Biochemist: An exposed strand offers backbone hydrogen bonds, but a partner must also suit the charged side chains around it. How does a 63-residue minibinder manage that on bacterial inosine/xanthosine triphosphatase?

The target is: MHTPSPSIRLALGSKQPAKRAAVQEIAPLFWSRWELHCLSVPSGVRAQPLSDEETVAGALARARVVRDSADADYGIGLESGVAAGPLGRLYAVSWAVVVDRDGCVGIGGAERFALPPAVAERVLHGEELASALRALGMTSMPSEGGTVALLTGGRRQRRELFAIALLHALCDLERQRGRPLQFARSSVAPGGT

The starting binder is: SSITIEIVRPRTVKGKEVVLTIRSDKKGKISIEVIIKDKNGNVQEFYYDPENLDEAIETYLSQ

The two are predicted to dock like this:
Amino acid sequence: MHTPSPSIRLALGSKQPAKRAAVQEIAPLFWSRWELHCLSVPSGVRAQPLSDEETVAGALARARVVRDSADADYGIGLESGVAAGPLGRLYAVSWAVVVDRDGCVGIGGAERFALPPAVAERVLHGEELASALRALGMTSMPSEGGTVALLTGGRRQRRELFAIALLHALCDLERQRGRPLQFARSSVAPGGT
Amino acid sequence: SSITIEIVRPRTVKGKEVVLTIRSDKKGKISIEVIIKDKNGNVQEFYYDPENLDEAIETYLSQ
Repeated sequence: MHTPSPSIRLALGSKQPAKRAAVQEIAPLFWSRWELHCLSVPSGVRAQPLSDEETVAGALARARVVRDSADADYGIGLESGVAAGPLGRLYAVSWAVVVDRDGCVGIGGAERFALPPAVAERVLHGEELASALRALGMTSMPSEGGTVALLTGGRRQRRELFAIALLHALCDLERQRGRPLQFARSSVAPGGT
Repeated sequence: SSITIEIVRPRTVKGKEVVLTIRSDKKGKISIEVIIKDKNGNVQEFYYDPENLDEAIETYLSQ
């Protein structure tokens, strides 16, 4: 039996099943051995962020706090929100932020979905997206697919958006480090350049 | 149907409730979790890859 790779300690700043499932899907792409600690951590922003900046700020806050709280190799924040975009439309958005032990930050986004104008109007006046969709006849489903499932007739699920956003955040972090994430930290002494 | 085998090991220690759960689906995909609920109702949730069962057992037993 060969010596197994070190177990990588991941922490997610949410106990929401769709977010946990996204991490479980993506983690094997980067690490052969991992554990995931899920903690409820406040985002520090409104329950439905109204911009990309606010959405990312919420994800970053969760990532930093949860990494420190769990003493993890990587802290992960996943957030949904809405944001203004092309043609004056409002878009549903999802973002992932990952923070490593050195404080390096990887960021990734998922697909953007243009909201029907009547839905966007309600959301901009303070209504939550799910409520606005229901008010306009898009009934909630008992699925774990979230509002994106309502918007896409079930062709996209909430988990899938968080998974792709997380993949991009991890790739961004990997590029910034200049080495694979499968090692939490170099053990090379000073002068190992 | 997605799950064919489920092993659930609850224990109570020092007022904590600790549950190790191992599941296998029809495709042979393994999922491993440890859920810890302390005296104050705080819940810790840990999930492990299939190769990391020994870490899961260590967490489960170390409470």

Structural biologist: Its fourth strand and the following loop pair with target W34, L36 and C38. Every structure here is computed, and every binding outcome is inferred from those models, not measured.

Biochemist: If we swap in E45→D and E55→I, does the binder hold on any differently?

Structural biologist: Yes, its predicted hold is far weaker. Binder E45 pairs with the backbone of target C38 and rests against K15, while binder E55, in the helix, sits near the like-charged target E35. The variant cannot be placed reliably, so contacts cannot assign blame. The start remains our working design.

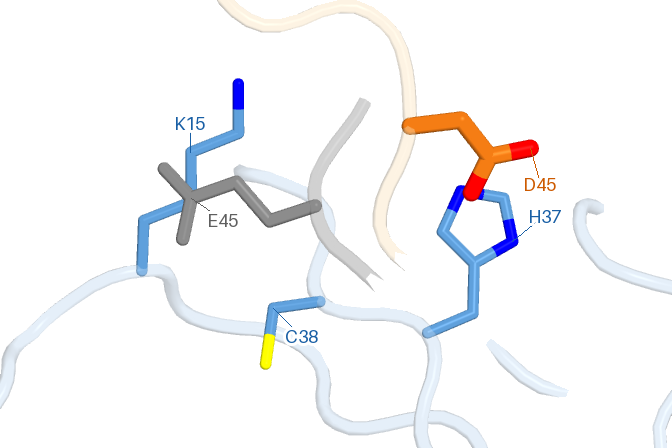
E45→D overlaid on the earlier pose near target K15, H37 and C38, with the old side chain gray, the new one orange and target residues blue. Only one of the repeated predictions is pictured each time, with dashes for its possible hydrogen bonds; the description keeps to bonds found in a majority of the models.

Biochemist: Should D49→S go into affinity maturation?

Structural biologist: Yes, it is predicted to boost binding, and we keep it. This loop residue retains its hydrogen bonds to target W34 and trades contact with R33 for a hydrogen bond to the S32 backbone. A small, neutral hydroxyl may suit that stretch of backbone better than a carboxylate.

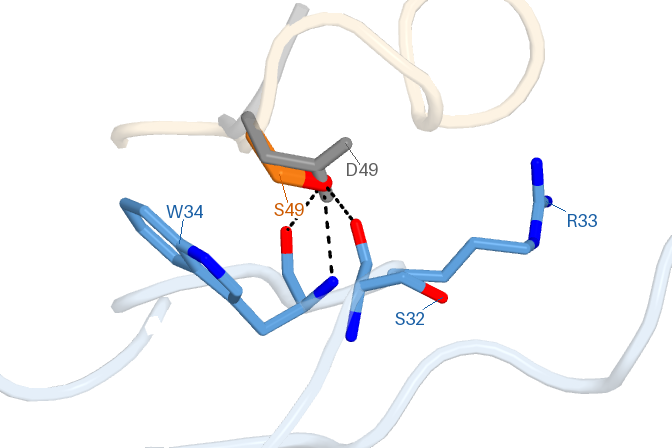
D49→S beside target S32, R33 and W34.

Biochemist: How do S24→K and E55→R alter the interaction?

Structural biologist: The modelled interaction is enhanced, and both join the working design. Binder position 24, in the second strand, makes no lasting target contact either way. At 55, arginine turns repulsion from target E35 into a salt bridge, although it approaches the positive R9. That bridge plausibly explains the gain, but this step does not separate the mutations.

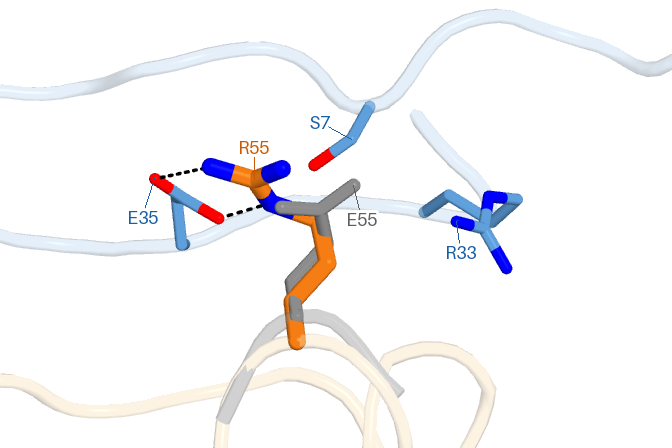
E55→R beside target S7, R33 and E35.

Biochemist: Does N52→H change the binder's grip?

Structural biologist: Yes, the predicted grip loosens, so asparagine stays. In the binder's loop, N52 hydrogen-bonds to target S7, R33 and the W34 backbone. Histidine lies against all three but loses the bond to R33. That loss may outweigh both the added packing and a new bond from binder E51 to target S32.

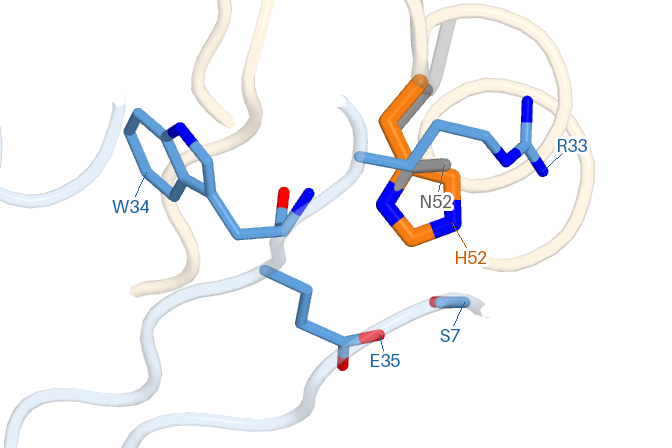
N52→H among target S7, R33, W34 and E35.

Biochemist: Is Y48→K one to take forward?

Structural biologist: No, it is expected to undermine binding severely. Y48, on the binder's pairing strand, lies against target E35, and with lysine no dependable bound arrangement emerges. Although lysine could attract glutamate, the broad ring may provide packing or strand support that a flexible chain cannot.

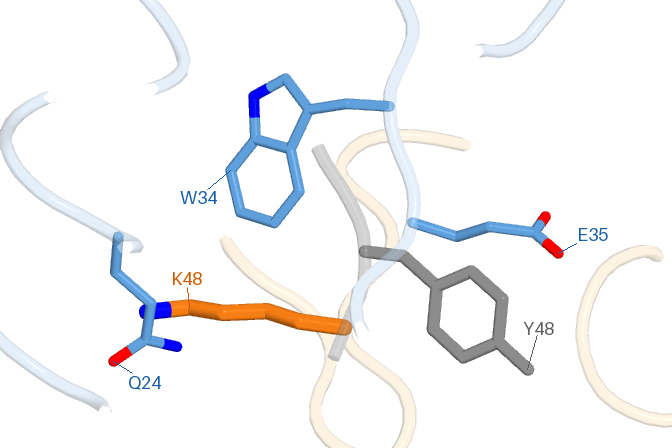
Y48→K overlaid on the earlier pose near target Q24, W34 and E35.

Biochemist: What do F46→Q and Y47→F do to the interaction?

Structural biologist: They diminish it in the prediction, and neither is kept. Both sit on the pairing strand. Glutamine still touches target H37, as F46 does. Phenylalanine at 47 preserves the packing against target R20, L36 and C38, but lacks the hydroxyl and loses the hydrogen bond to R20. Either mutation could contribute.

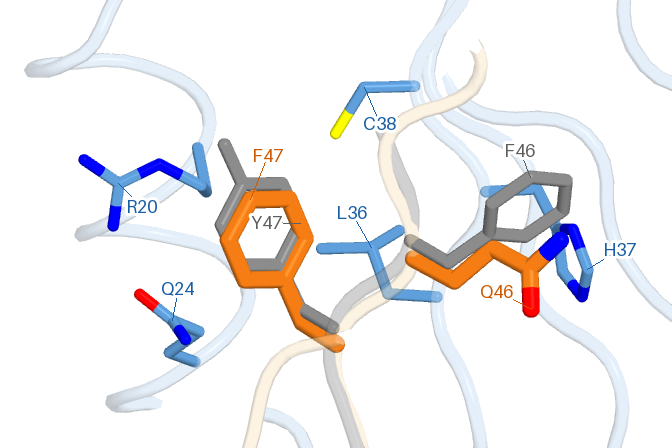
F46→Q and Y47→F with target R20, Q24, L36, H37 and C38.

Biochemist: With E45→R, does the binder hold on differently?

Structural biologist: Yes, its computed hold is much poorer, so E45 stays. Backbone pairing with target C38 survives, but the contact with K15 disappears. Placing a positive side chain beside that lysine probably creates repulsion.

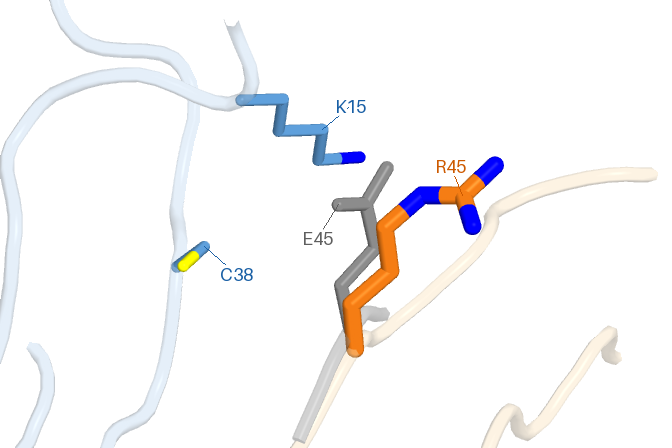
E45→R beside target K15 and C38.

Biochemist: Do F46→Y and R55→Q belong in the maturation round?

Structural biologist: They are optional: predicted binding is about the same, and the working design stands. Tyrosine keeps a ring against target H37. Glutamine gives up the salt bridge to target E35 but also escapes R9, and binder N52 stops packing against target R33. These effects may offset one another.

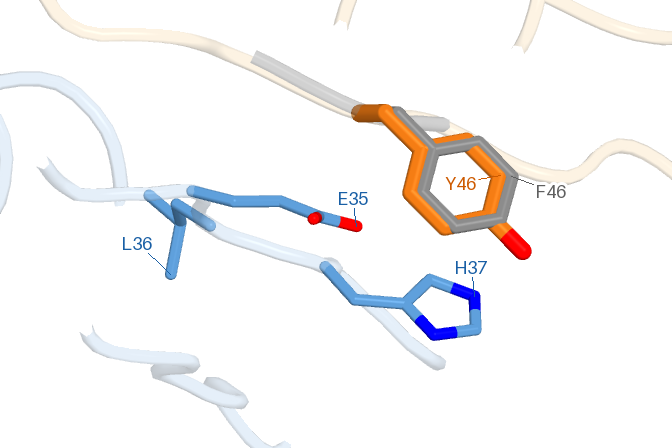
F46→Y beside target E35, L36 and H37.

Biochemist: How does pairing Y47→F with R55→Q affect the interaction?

Structural biologist: It is predicted to weaken, so we take neither. The hydrogen bond to target R20 and the salt bridge to E35 both go. Since R55→Q is tolerated alongside F46→Y, and both pairs containing Y47→F fare worse, suspicion falls on the missing hydroxyl, though it is not tested alone.

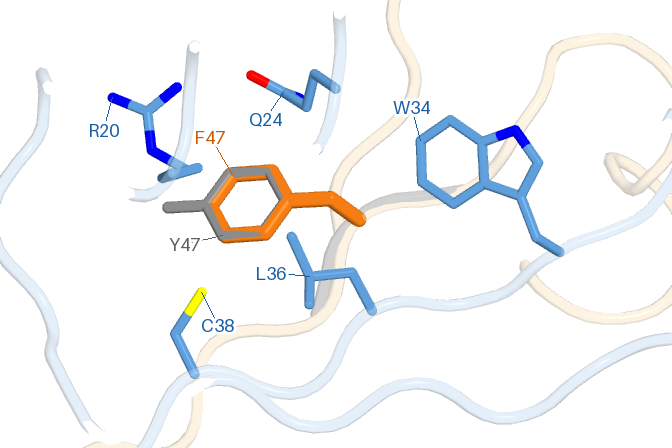
Y47→F among target R20, Q24, W34, L36 and C38.

Biochemist: If we swap in E51→D, does the hold change?

Structural biologist: Yes, the binder is predicted to hold on better, and D51 enters the working design. This loop residue keeps its backbone hydrogen bond to target R33 and now also nestles against it. The shorter acid may fit that arginine better, even though binder S49 loses its bond to target S32 and binder N52 its packing against R33.

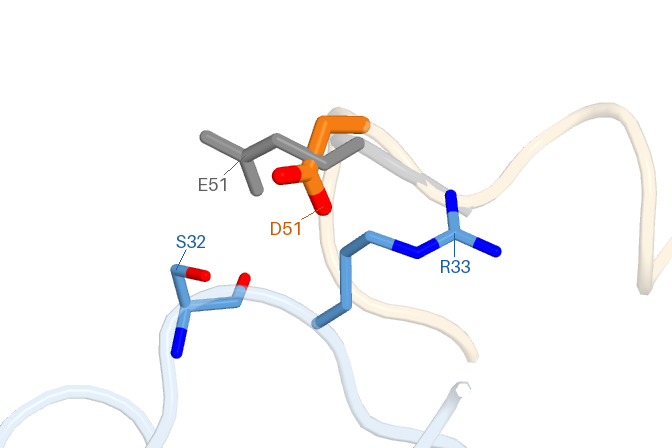
E51→D beside target S32 and R33.

Biochemist: Should V43→A go forward?

Structural biologist: It is optional, with modelled binding essentially unaffected, so we retain valine. This strand position hydrogen-bonds to target K15 through its backbone, which alanine does too.

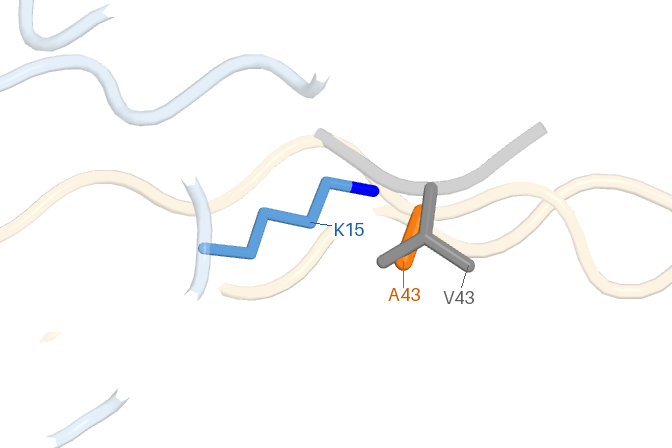
V43→A beside target K15.

Biochemist: What happens to the interaction with Y47→L and N52→K?

Structural biologist: It is sharply diminished in the prediction, and both are set aside. The variant finds no convincing position on the target. Leucine removes the ring and hydroxyl that meet target R20, while lysine replaces an amide bonded to target R33 with a like charge. Either could be costly.

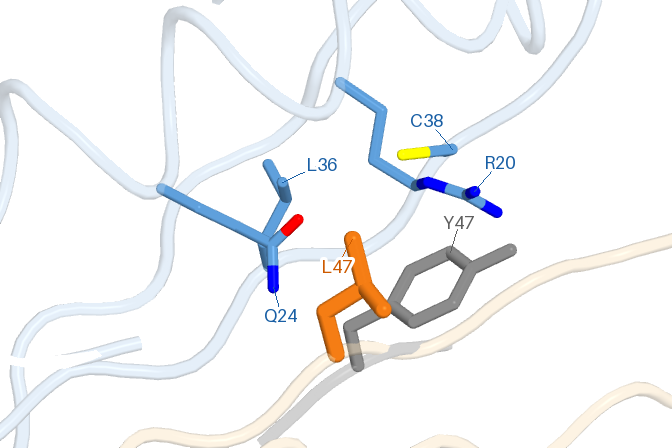
Y47→L overlaid on the earlier pose near target R20, Q24, L36 and C38.

Biochemist: Does Q44→L make any difference to the grip?

Structural biologist: Yes, the modelled grip is far weaker, so glutamine stays. Q44, on the pairing strand, hydrogen-bonds to target H37, whereas leucine only grazes K15. The binder shifts: its E45 leaves target K15 and C38 for H37 and L39, and its F46 comes off H37. The polar contact may help keep the strands aligned.

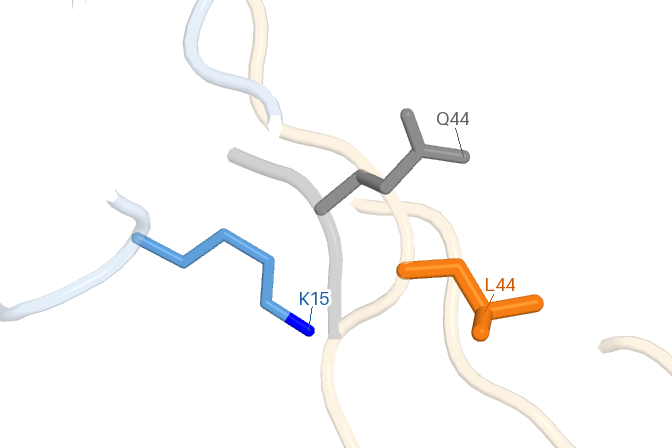
Q44→L near target K15, with the old binder overlaid on the new pose.

Biochemist: Would you include F46→V and S49→T in maturation?

Structural biologist: No, together they greatly undermine predicted binding. The binder moves, with V46 meeting target R20 and C38 instead of H37, and T49 losing the hydrogen bonds to target W34. Binder Q44 and E45 also lose their usual partners. Removing the ring or adding a branch in the loop could cause this, and the new contacts apparently do not compensate.

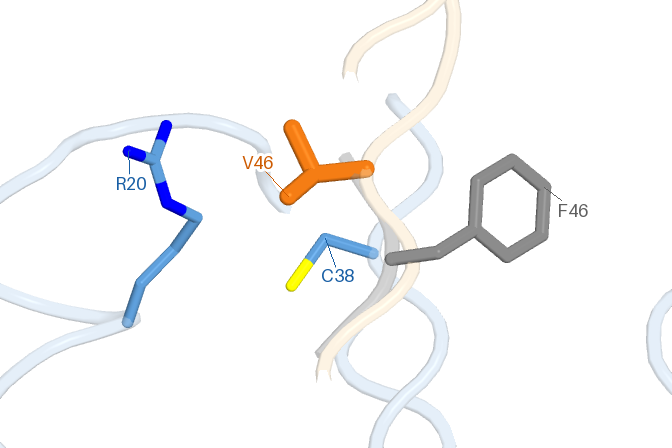
F46→V near target R20 and C38, with the old binder overlaid on the new pose.

Biochemist: How does E45→D alone alter the interaction?

Structural biologist: It leaves the computed interaction much as it is, and we keep E45. Aspartate preserves the charge, the contact with target K15 and the pairing with C38. That points to E55→I, or the combination, as the trouble in the first step, although the surrounding design now differs.

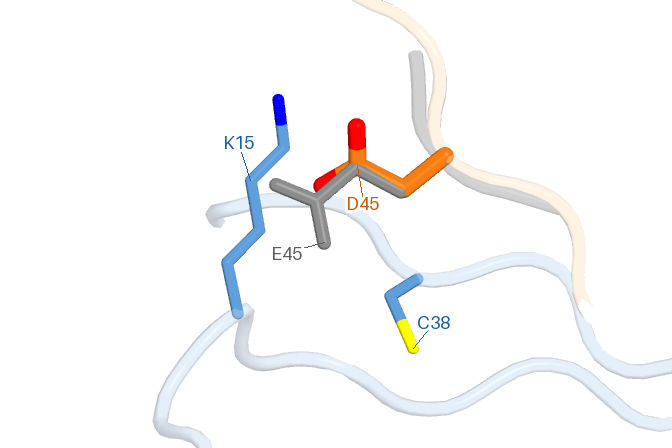
E45→D beside target K15 and C38.

Biochemist: Does the binder hold on differently with V18→S?

Structural biologist: Not really; the prediction is about the same, so valine remains. Neither residue at this second-strand position consistently reaches the target. Binder S49 regains its bond to the target S32 backbone, without evident benefit.

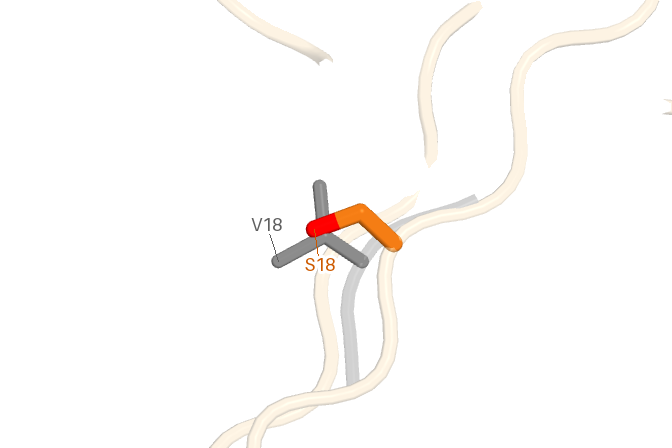
V18→S, with no target residue close enough to draw.

Biochemist: Should Q44→E go into the maturation round?

Structural biologist: It is optional, as expected binding hardly changes, and Q44 stays. Glutamate has similar reach and still hydrogen-bonds to target H37, which suggests that the bond matters more than the charge.

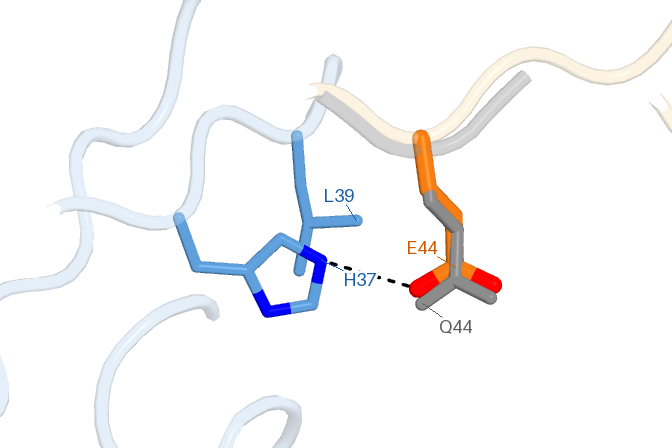
Q44→E beside target H37 and L39.

Biochemist: Which design comes out best overall?

Structural biologist: The one carrying S24→K, D49→S, E51→D and E55→R. It is predicted to bind far better than the start, with a confidently modelled interface.

Its sequence is: SSITIEIVRPRTVKGKEVVLTIRKDKKGKISIEVIIKDKNGNVQEFYYSPDNLDRAIETYLSQ

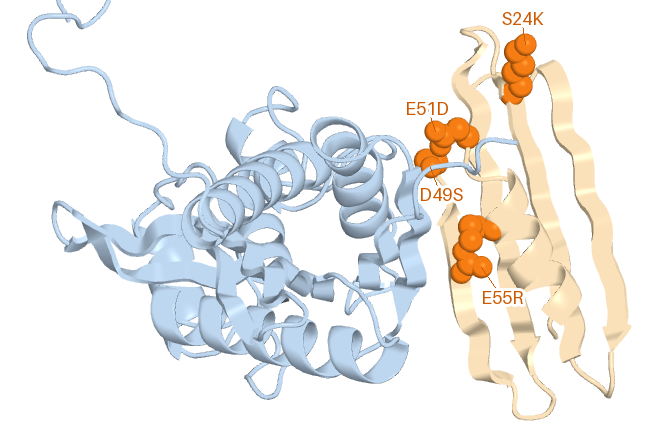
The final complex, with the target pale blue, the binder pale orange and side chains that differ from the start as orange spheres.

Biochemist: So what does this target want from a binder?

Structural biologist: The predictions favor backbone pairing from binder positions 45, 47 and 49 to target C38, L36 and W34. Along that strand, they favor a hydrogen-bonding side chain at 44 and an aromatic ring at 46 for target H37, an acid at 45 for target K15, and tyrosines at 47 and 48 for target R20 and E35.

Beyond the strand, they prefer serine at 49, aspartate at 51 and asparagine at 52 around target R33 and W34, with binder D54 forming a salt bridge to R33. Arginine at 55 complements target E35, though glutamine appears tolerable. Binder positions 18 and 43 accept smaller side chains.

The models argue against a positive charge at 45 or 48, leucine at 44, histidine at 52 and, less certainly, losing the hydroxyl at 47. They also disfavor mutations that pull the strands out of alignment, even when new contacts form.